The target was an AraC family transcriptional regulator from Cohnella: MQQHYAESLTVSALASRFHFSPDYLTRLMKQTTGLAPSVLIAQYRMNKAKHLLVHTNDAIQQISRETGYPDIAVFSRTFKKHTGQSPTLYRQEQWGGGARLREKKPK

The starting antibody Fv, with each chain numbered sequentially: VH: QVQLQQPGAELVKPGASVKLSCKASGYNVLLALANWVKQRPGQGLEWIGNIFQLFGFIHYNEKFKNKATLTVDTSSSTAYMQLSSLTSDDSAVYYCANKYGGLFYWGQGTLVTVSA VL: DIVMTQAAPSVPVTPGESVSISCRSSKSLLNSDGEDSLYWFLQRPGQSPQLLIYRASNLASGVPDRFSGSGSGTAFTLRISRVEAEDVGVYYCLQSSDEPVTFGAGTKLELK

Folding the sequences together gives this model.
């Protein structure tokens, strides 16, 4: 289950750790995913953040740290850039704010 | 040439676990985004989850997060999916589907039959 | 979850005809790079799925050019010109824009 999103997850660190050249790794990841490694890492962090926002009651600050953003302001701006919405608004739209009491059983 | 090899069939008893394998050849499995897909007889395709071992990323469909566990053994070039607490609803064909170099490569699938 | 809808569960066709198969998503699949995370697969009877089209419109290697994909955002079409007998099977669309990855229910291509 756990991923170490907050640790030194950079293209240079991965290339060094697994003995690839950074250029090779970048080229292969672009071929595989359509994205440079740094962009791919950012996308996965934001996708993890979306998941945590929807499926947990964790505080935004906690989600920021768990996804590798110690500064919540940086997290919020990055998340809004990625999704078009602040983390708080994103959660509210997915949950309907106060709709949790109703167990998501519309009539 | 990229190839994914899966065993053809597994016969298992209810309540047991099974570990399905997907052996990759023609590339370094560390560098692939390995997906797993379920298909019950006569039905459509359902995504179980994926693992990108290079980054340590593992993601599950919520429906399967308590059913499936994904791992990769880079030394054997093999991705694994363990299915736990098997019931008849788990009887299906399970495919590995790996993204590498911009394409999807599919294994031939493993038919899992859960039989009392 | 992004819902993928293939409205037609089956499409009868005479060999040599052209056919179009539709797929709609409940949310835009267009990413910030201008690419749609939409894929088309064919599953022939008794076989594993085969990739036909990646990122909405790109023909996969080894796939005949009578197959083509079009569309963007929330509406996508797979077109098969001059259908052949070996094109029989179930066609699925898949989105990988957001997790969970989801498939359409499939459209079965049947010869008349």
């Amino acid at each position: 289950m756990q991923q170490h999103y907050a640790e030194s997850l950079t293209v240079s660190a991965l290339a060094s750790r697994f003995h690839f050249s950074p250029d090779y790794l970048t080229r292969l990841m672009k071929q595989t995913t359509g994205l440079a490694p740094s962009v791919l890492i950012a996308q996965y962090r934001m996708n993890k953040a979306k998941h945590l926002l929807v499926h947990t009651n964790d505080a935004i600050q906690q989600i920021s740290r768990e996804t590798g953003y110690p500064d919540i302001a940086v997290f919020s701006r990055t998340f809004k850039k990625h999704t078009g919405q602040s983390p708080t608004l994103y959660r509210q739209e997915q949950w309907g704010g106060g709709a949790r009491l109703r167990e998501k059983k519309p009539k | 040439q990229v190839q994914l090899q899966q065993p053809g069939a597994e016969l298992v008893k209810p309540g047991a676990s099974v570990k399905l394998s997907c052996k990759a050849s023609g590339y370094n499995v560390l560098l692939a985004l390995a997906n797993w897909v379920k298909q019950r007889p006569g039905q459509g395709l359902e995504w179980i989850g994926n693992i990108f071992q290079l980054f340590g990323f593992i993601h599950y469909n919520e429906k399967f997060k308590n059913k499936a566990t994904l791992t990769v053994d880079t030394s054997s070039s093999t991705a694994y999916m363990q299915l736990s607490s098997l019931t008849s609803d788990d009887s299906a064909v399970y495919y590995c589907a790996n993204k590498y170099g911009g394409l999807f490569y599919w294994g031939q699938g493993t038919l899992v039959t859960v039989s009392a | 979850d992004i819902v993928m809808t293939q409205a037609a569960p089956s499409v009868p066709v005479t060999p040599g005809e052209s056919v179009s198969i539709s797929c709609r998503s409940s949310k835009s699949l267009l990413n910030s790079d201008g690419e749609d995370s939409l894929y088309w697969f064919l599953q022939r009877p008794g076989q594993s799925p085969q990739l036909l089209i990646y990122r909405a419109s790109n023909l996969a290697s080894g796939v005949p050019d009578r197959f083509s994909g079009s569309g963007s955002g929330t509406a996508f079409t797979l077109r098969i010109s001059r259908v052949e007998a070996e094109d029989v099977g179930v066609y699925y669309c898949l989105q990988s824009s957001d997790e969970p990855v989801t498939f359409g229910a499939g459209t079965k291509l049947e010869l008349k």

All structures and binding changes described here were computed predictions, and none was checked by experiment.

Trial 1 put tyrosine in place of VH Phe55, a CDR-H2 residue that lay against the target's Leu14, Met29, Leu40 and Ile41. The starting design was predicted to remain the better binder, so it stayed as the working design. The variant could not be placed on the target with confidence. Tyrosine adds only a hydroxyl, which was probably costly to accommodate among these hydrophobic side chains.

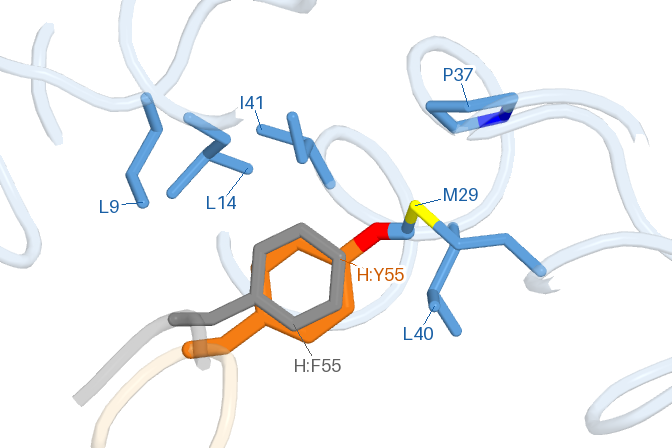
Tyrosine (orange) in place of VH Phe55 (gray), with target residues including Leu14, Met29, Leu40 and Ile41 in blue. Throughout, dashed lines are the polar contacts of just the one model drawn; the text counts only contacts that most of the models share.

Trial 2 combined serine in place of VH Gly102 (CDR-H3) with asparagine in place of VL Asp98 (CDR-L3). The glycine had shared a backbone-to-backbone hydrogen bond with target Gln31, and the aspartate a salt bridge with target Lys50. Predicted affinity diminished versus the working design, and no reliable binding geometry emerged. Losing the charge pair or restricting the loop's backbone could each have been responsible.

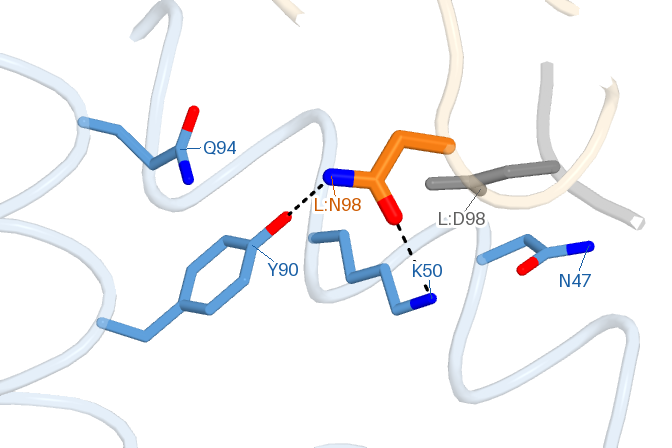
Asparagine in place of VL Asp98, with target Asn47, Lys50, Tyr90 and Gln94.

Trial 3 introduced aspartate in place of VH Phe52 (CDR-H2) and tyrosine in place of VL Asp33 (CDR-L1). The phenylalanine had grazed target Met29, Thr33, Leu40 and Tyr44, while the original aspartate just reached target Gly34. The pair was predicted to be detrimental to binding, and the modelled complex was uncertain. A charge beside a largely nonpolar patch was a plausible cause, though neither substitution was tested alone.

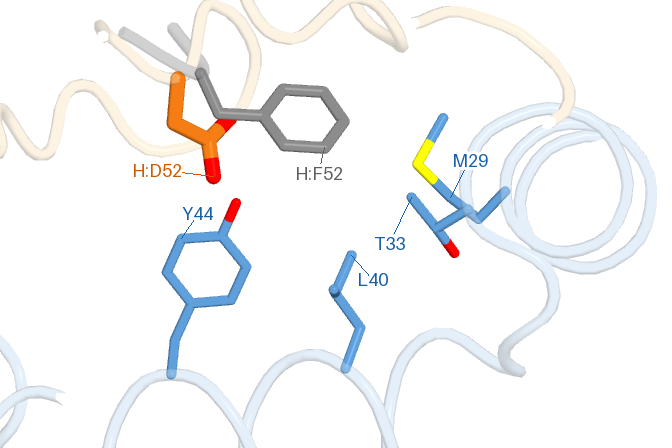
Aspartate in place of VH Phe52, overlaid on the earlier design's pose, with target Met29, Thr33, Leu40 and Tyr44.

Trial 4 tested leucine in place of VH Lys99, a CDR-H3 residue in faint contact with target Thr32. The working design came out as the better predicted binder. Without a trustworthy structure for the variant, the contacts offered no explanation, although leucine lacks both the reach of lysine and its hydrogen-bonding amine.

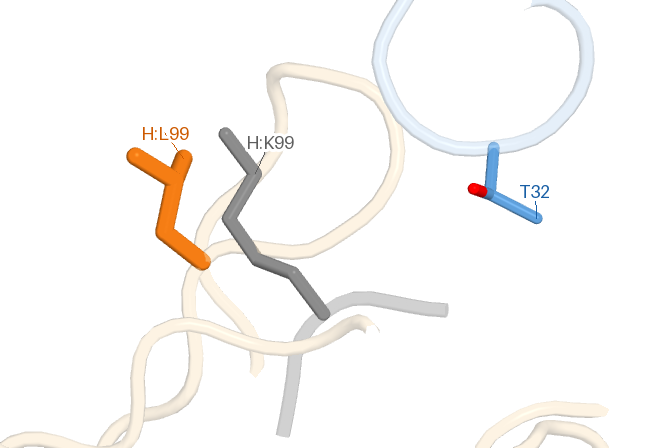
Leucine in place of VH Lys99, with target Thr32.

Trial 5 put leucine in place of VH Phe55, the ring resting on target Leu14, Met29, Leu40 and Ile41. Predicted affinity improved greatly, and this variant became the working design. The leucine settled against target Leu40 and Tyr44 as the binder shifted. VH Phe57 gained contact with target Gln43, and VH Lys99 now leaned on target Thr32 and hydrogen-bonded to its backbone. Taken with the tyrosine result, this suggested that a smaller, fully nonpolar side chain let the neighbouring loops seat better.

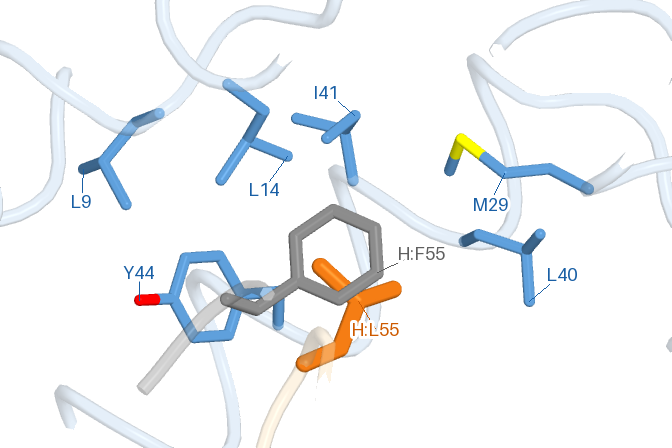
Leucine in place of VH Phe55, with target residues including Leu14, Met29, Leu40 and Tyr44.

Trial 6 used asparagine in place of VL Asp33, which by then lay against target Lys30. The substitution was predicted to be detrimental to binding. The asparagine kept only a glancing contact with that lysine. Since the two side chains are nearly the same size, the likely loss was the attraction between opposite charges.

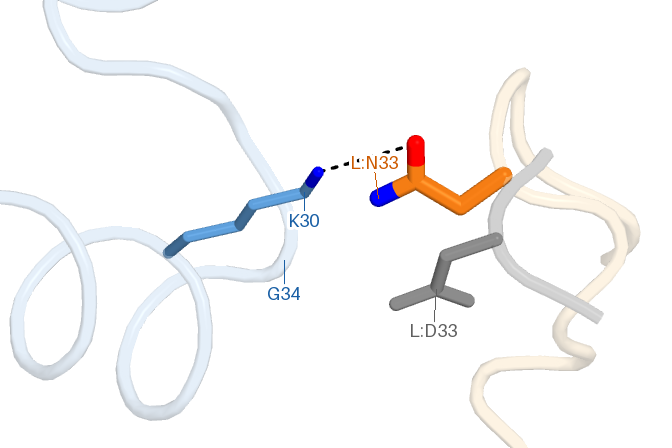
Asparagine in place of VL Asp33, with target Lys30 and Gly34.

Trial 7 paired isoleucine in place of VH Phe57 (CDR-H2) with leucine in place of VH Gly101 (CDR-H3). The ring had covered target Gln43 and Tyr44, and the glycine's backbone had hydrogen-bonded to target Thr32. The working design was predicted to be the better binder by far. The variant found no dependable orientation. Isoleucine may have been a poor replacement for a broad aromatic face, but its effect could not be separated from the leucine's.

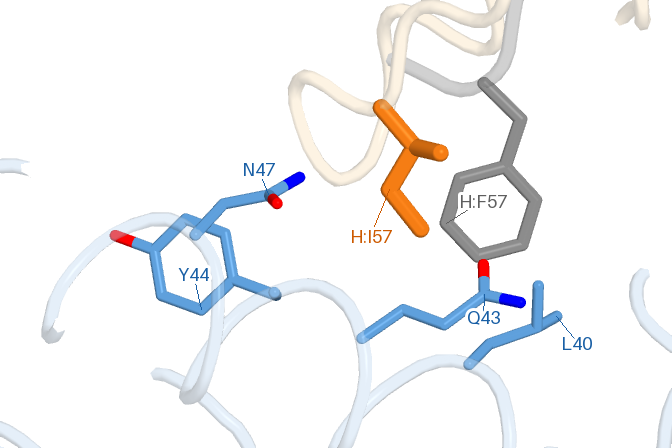
Isoleucine in place of VH Phe57, with target Leu40, Gln43, Tyr44 and Asn47.

Trial 8 put proline in place of VH Leu54, a CDR-H2 residue nestled against target Phe18 and Met29. Computed affinity fell sharply relative to the working design, and the complex could not be modelled convincingly. Proline shortens the hydrophobic reach, removes a backbone NH and restricts the backbone, so it may have distorted a loop central to the interface.

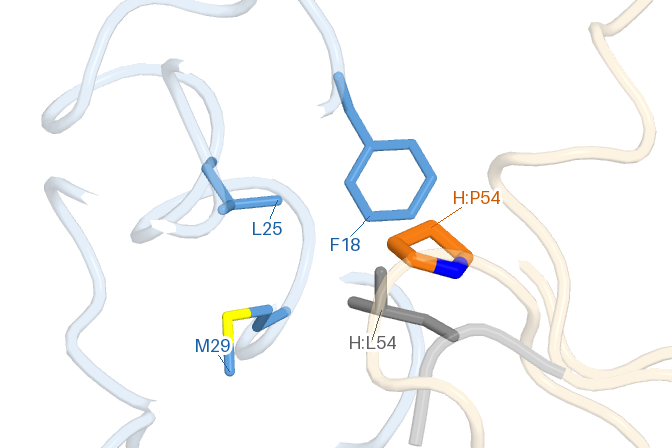
Proline in place of VH Leu54, with target Phe18, Leu25 and Met29.

Trial 9 tested phenylalanine in place of the same VH Leu54, next to target Phe18 and Met29. This was predicted to be detrimental to binding. The ring reached target Leu14, Phe18 and Tyr44, and the binder moved: VH Leu31 picked up target Phe18, while VH Tyr100 lost a hydrogen bond to target Tyr24. The extra bulk apparently forced a less favorable fit, even though it suited the patch chemically.

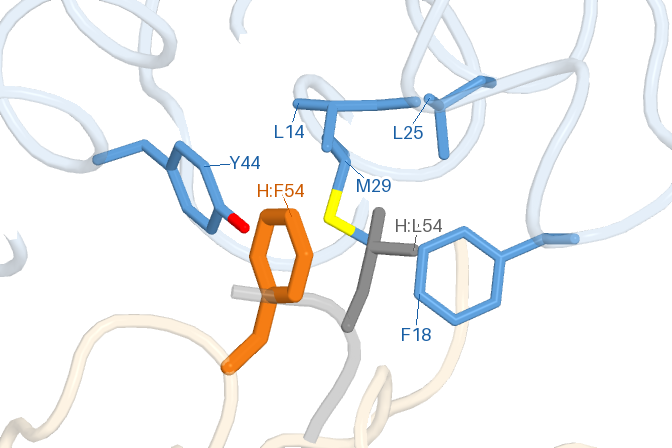
Phenylalanine in place of VH Leu54, with target Leu14, Phe18, Leu25, Met29 and Tyr44.

Trial 10 combined tyrosine in place of VH Leu30 (CDR-H1) with histidine in place of VH Lys99. The leucine had touched target Phe18, and the lysine had lain along target Thr32, hydrogen-bonding to its backbone. In the prediction, the working design was much the better binder. The variant's placement was unreliable. Histidine may have been too short to keep the hydrogen bond, or tyrosine too bulky for its site.

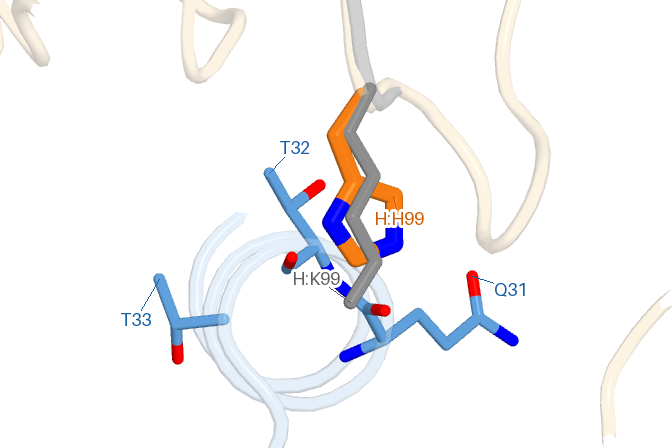
Histidine in place of VH Lys99, overlaid on the earlier design's pose, with target Gln31, Thr32 and Thr33.

Trial 11 introduced serine in place of VH Gly101, whose backbone hydrogen-bonded to target Thr32. Predicted affinity diminished versus the working design. The serine kept that bond and added one to target Gln31, so the contacts did not explain the result. Possibly the new bond failed to repay the cost of stripping water from the hydroxyl.

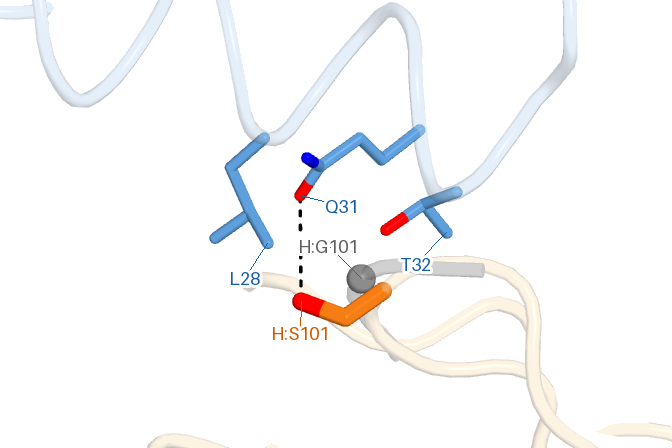
Serine in place of VH Gly101, with target Leu28, Gln31 and Thr32.

Trial 12 put glutamate in place of VH Leu30, which rested on target Phe18. The substitution was predicted to be beneficial for binding and was carried forward. Glutamate kept that contact and formed a salt bridge with target Arg17. As the binder shifted, VH Asn28 and Leu31 met target Phe18 and VH Phe52 closed on target Met29, although VH Tyr100 lost its hydrogen bond to target Tyr24. Glutamate probably suited this spot because its methylenes could lie on the ring while its carboxylate reached the adjacent arginine.

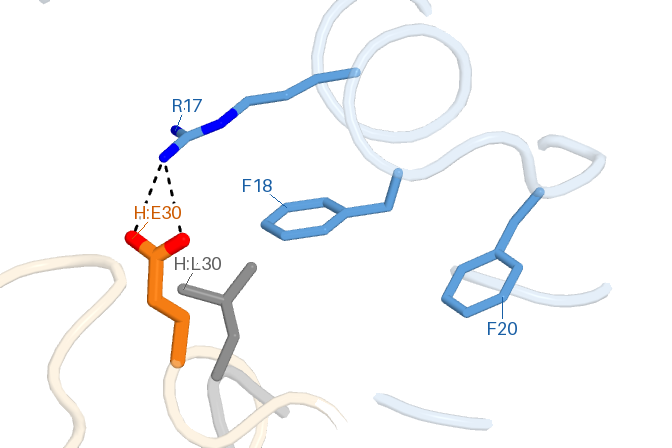
Glutamate in place of VH Leu30, with target Arg17, Phe18 and Phe20.

Trial 13 paired glutamate in place of VH Gly56 (CDR-H2) with tryptophan in place of VL Val101 (CDR-L3). Neither original residue had touched the target consistently. The variant was predicted to outperform the working design as a binder, and both substitutions were kept. The glutamate lay against target Tyr44, the tryptophan made no persistent target contact, and VH Leu31 lost touch with target Leu28. Added coverage of the tyrosine may have helped, but an indirect effect of the tryptophan on the loops was also possible.

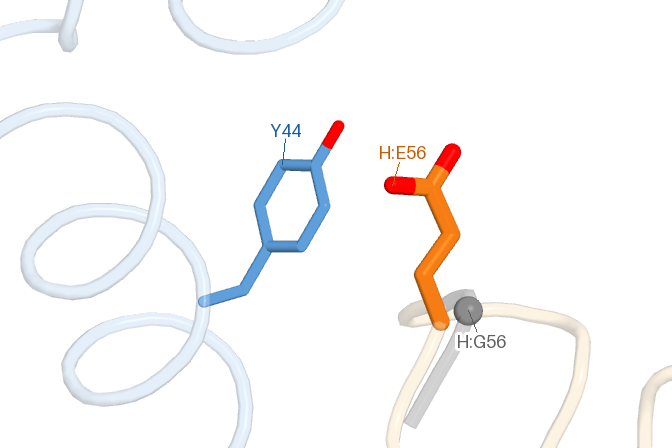
Glutamate in place of VH Gly56, with target Tyr44.

Trial 14 tested phenylalanine in place of VH Gly101, the backbone partner of target Thr32. Predicted affinity was about level with the working design, which was left unchanged. The backbone bond survived, and the ring spread over target Tyr24, Arg27, Leu28 and Gln31. VH Leu31 and Leu54 regained target Leu28 and Met29 respectively, while VH Glu30 came off target Phe18. There was evidently room for a ring, but the rearrangement may have cancelled any benefit.

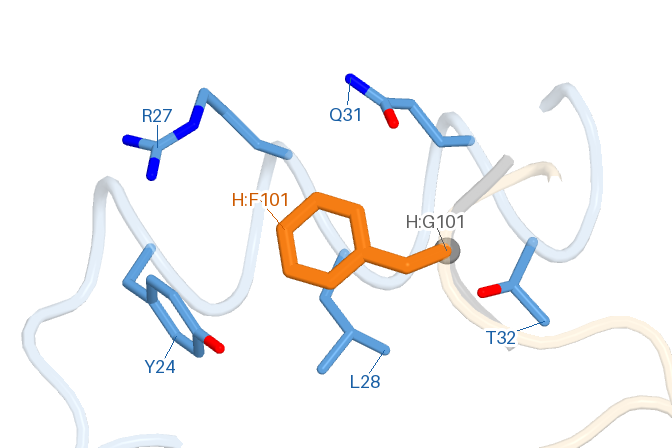
Phenylalanine in place of VH Gly101, with target Tyr24, Arg27, Leu28, Gln31 and Thr32.

Trial 15 used asparagine in place of VH Gly102, which by then only brushed target Gln31. The substitution was predicted to be roughly neutral for binding and was not kept. The asparagine made fuller contact with the glutamine, while VH Lys99 stopped resting on target Thr32, probably an even trade.

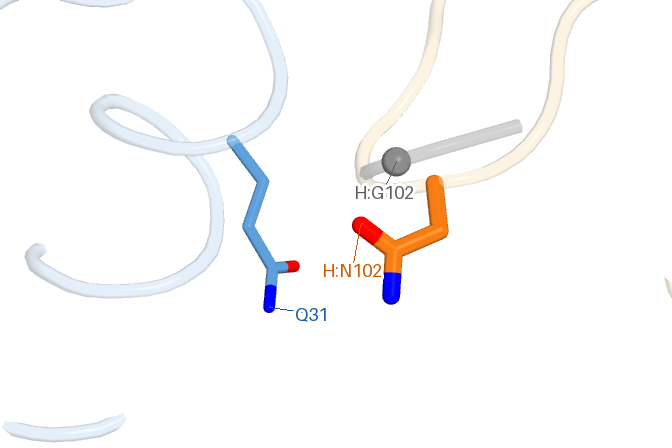
Asparagine in place of VH Gly102, with target Gln31.

The best design overall came from trial 13 and carried VH Glu30, VH Leu55, VH Glu56 and VL Trp101. It was predicted to bind far better than the start, with a confidently modelled interface.

Its sequence was: VH: QVQLQQPGAELVKPGASVKLSCKASGYNVELALANWVKQRPGQGLEWIGNIFQLLEFIHYNEKFKNKATLTVDTSSSTAYMQLSSLTSDDSAVYYCANKYGGLFYWGQGTLVTVSA VL: DIVMTQAAPSVPVTPGESVSISCRSSKSLLNSDGEDSLYWFLQRPGQSPQLLIYRASNLASGVPDRFSGSGSGTAFTLRISRVEAEDVGVYYCLQSSDEPWTFGAGTKLELK

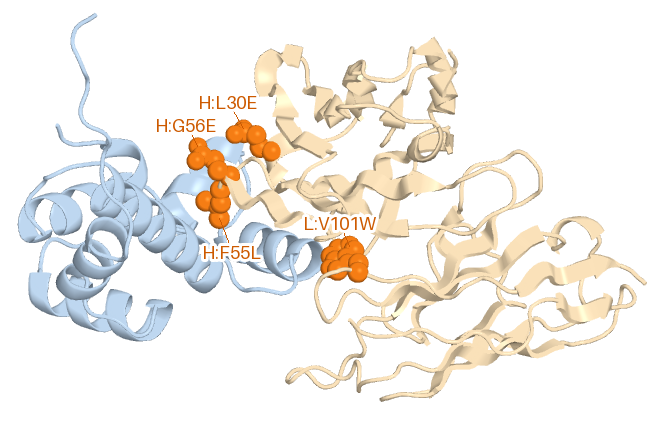
The whole final complex, with the target pale blue, the binder pale orange and side chains that differ from the start as orange spheres.

For this target, the predictions favored a largely hydrophobic CDR-H2 with carefully sized side chains. VH Leu54 sat on target Leu14 and Phe18, and VH Leu55 on target Leu40 and Tyr44, with leucine preferred to the aromatics tried at both positions. Around them, VH Phe52 covered target Met29 and Thr33, and VH Phe57 covered target Leu40, Gln43 and Tyr44. VH Leu31 and Tyr100 extended this nonpolar surface to target Phe20 and Leu28.

They also favored acidic residues facing the target's basic ones, namely VH Glu30 at target Arg17 and VL Asp33 at target Lys30. Target Thr32 was best served by the long side chain of VH Lys99 and the backbone of VH position 101, where glycine did as well as phenylalanine. VH Glu56 and VL Trp101 were supported only as a pair. The substitutions to avoid were proline or phenylalanine at VH 54, tyrosine at VH 55, leucine at VH 99, serine at VH 101 and asparagine at VL 33. Adding contacts at VH 101 or 102 was not enough to raise predicted affinity.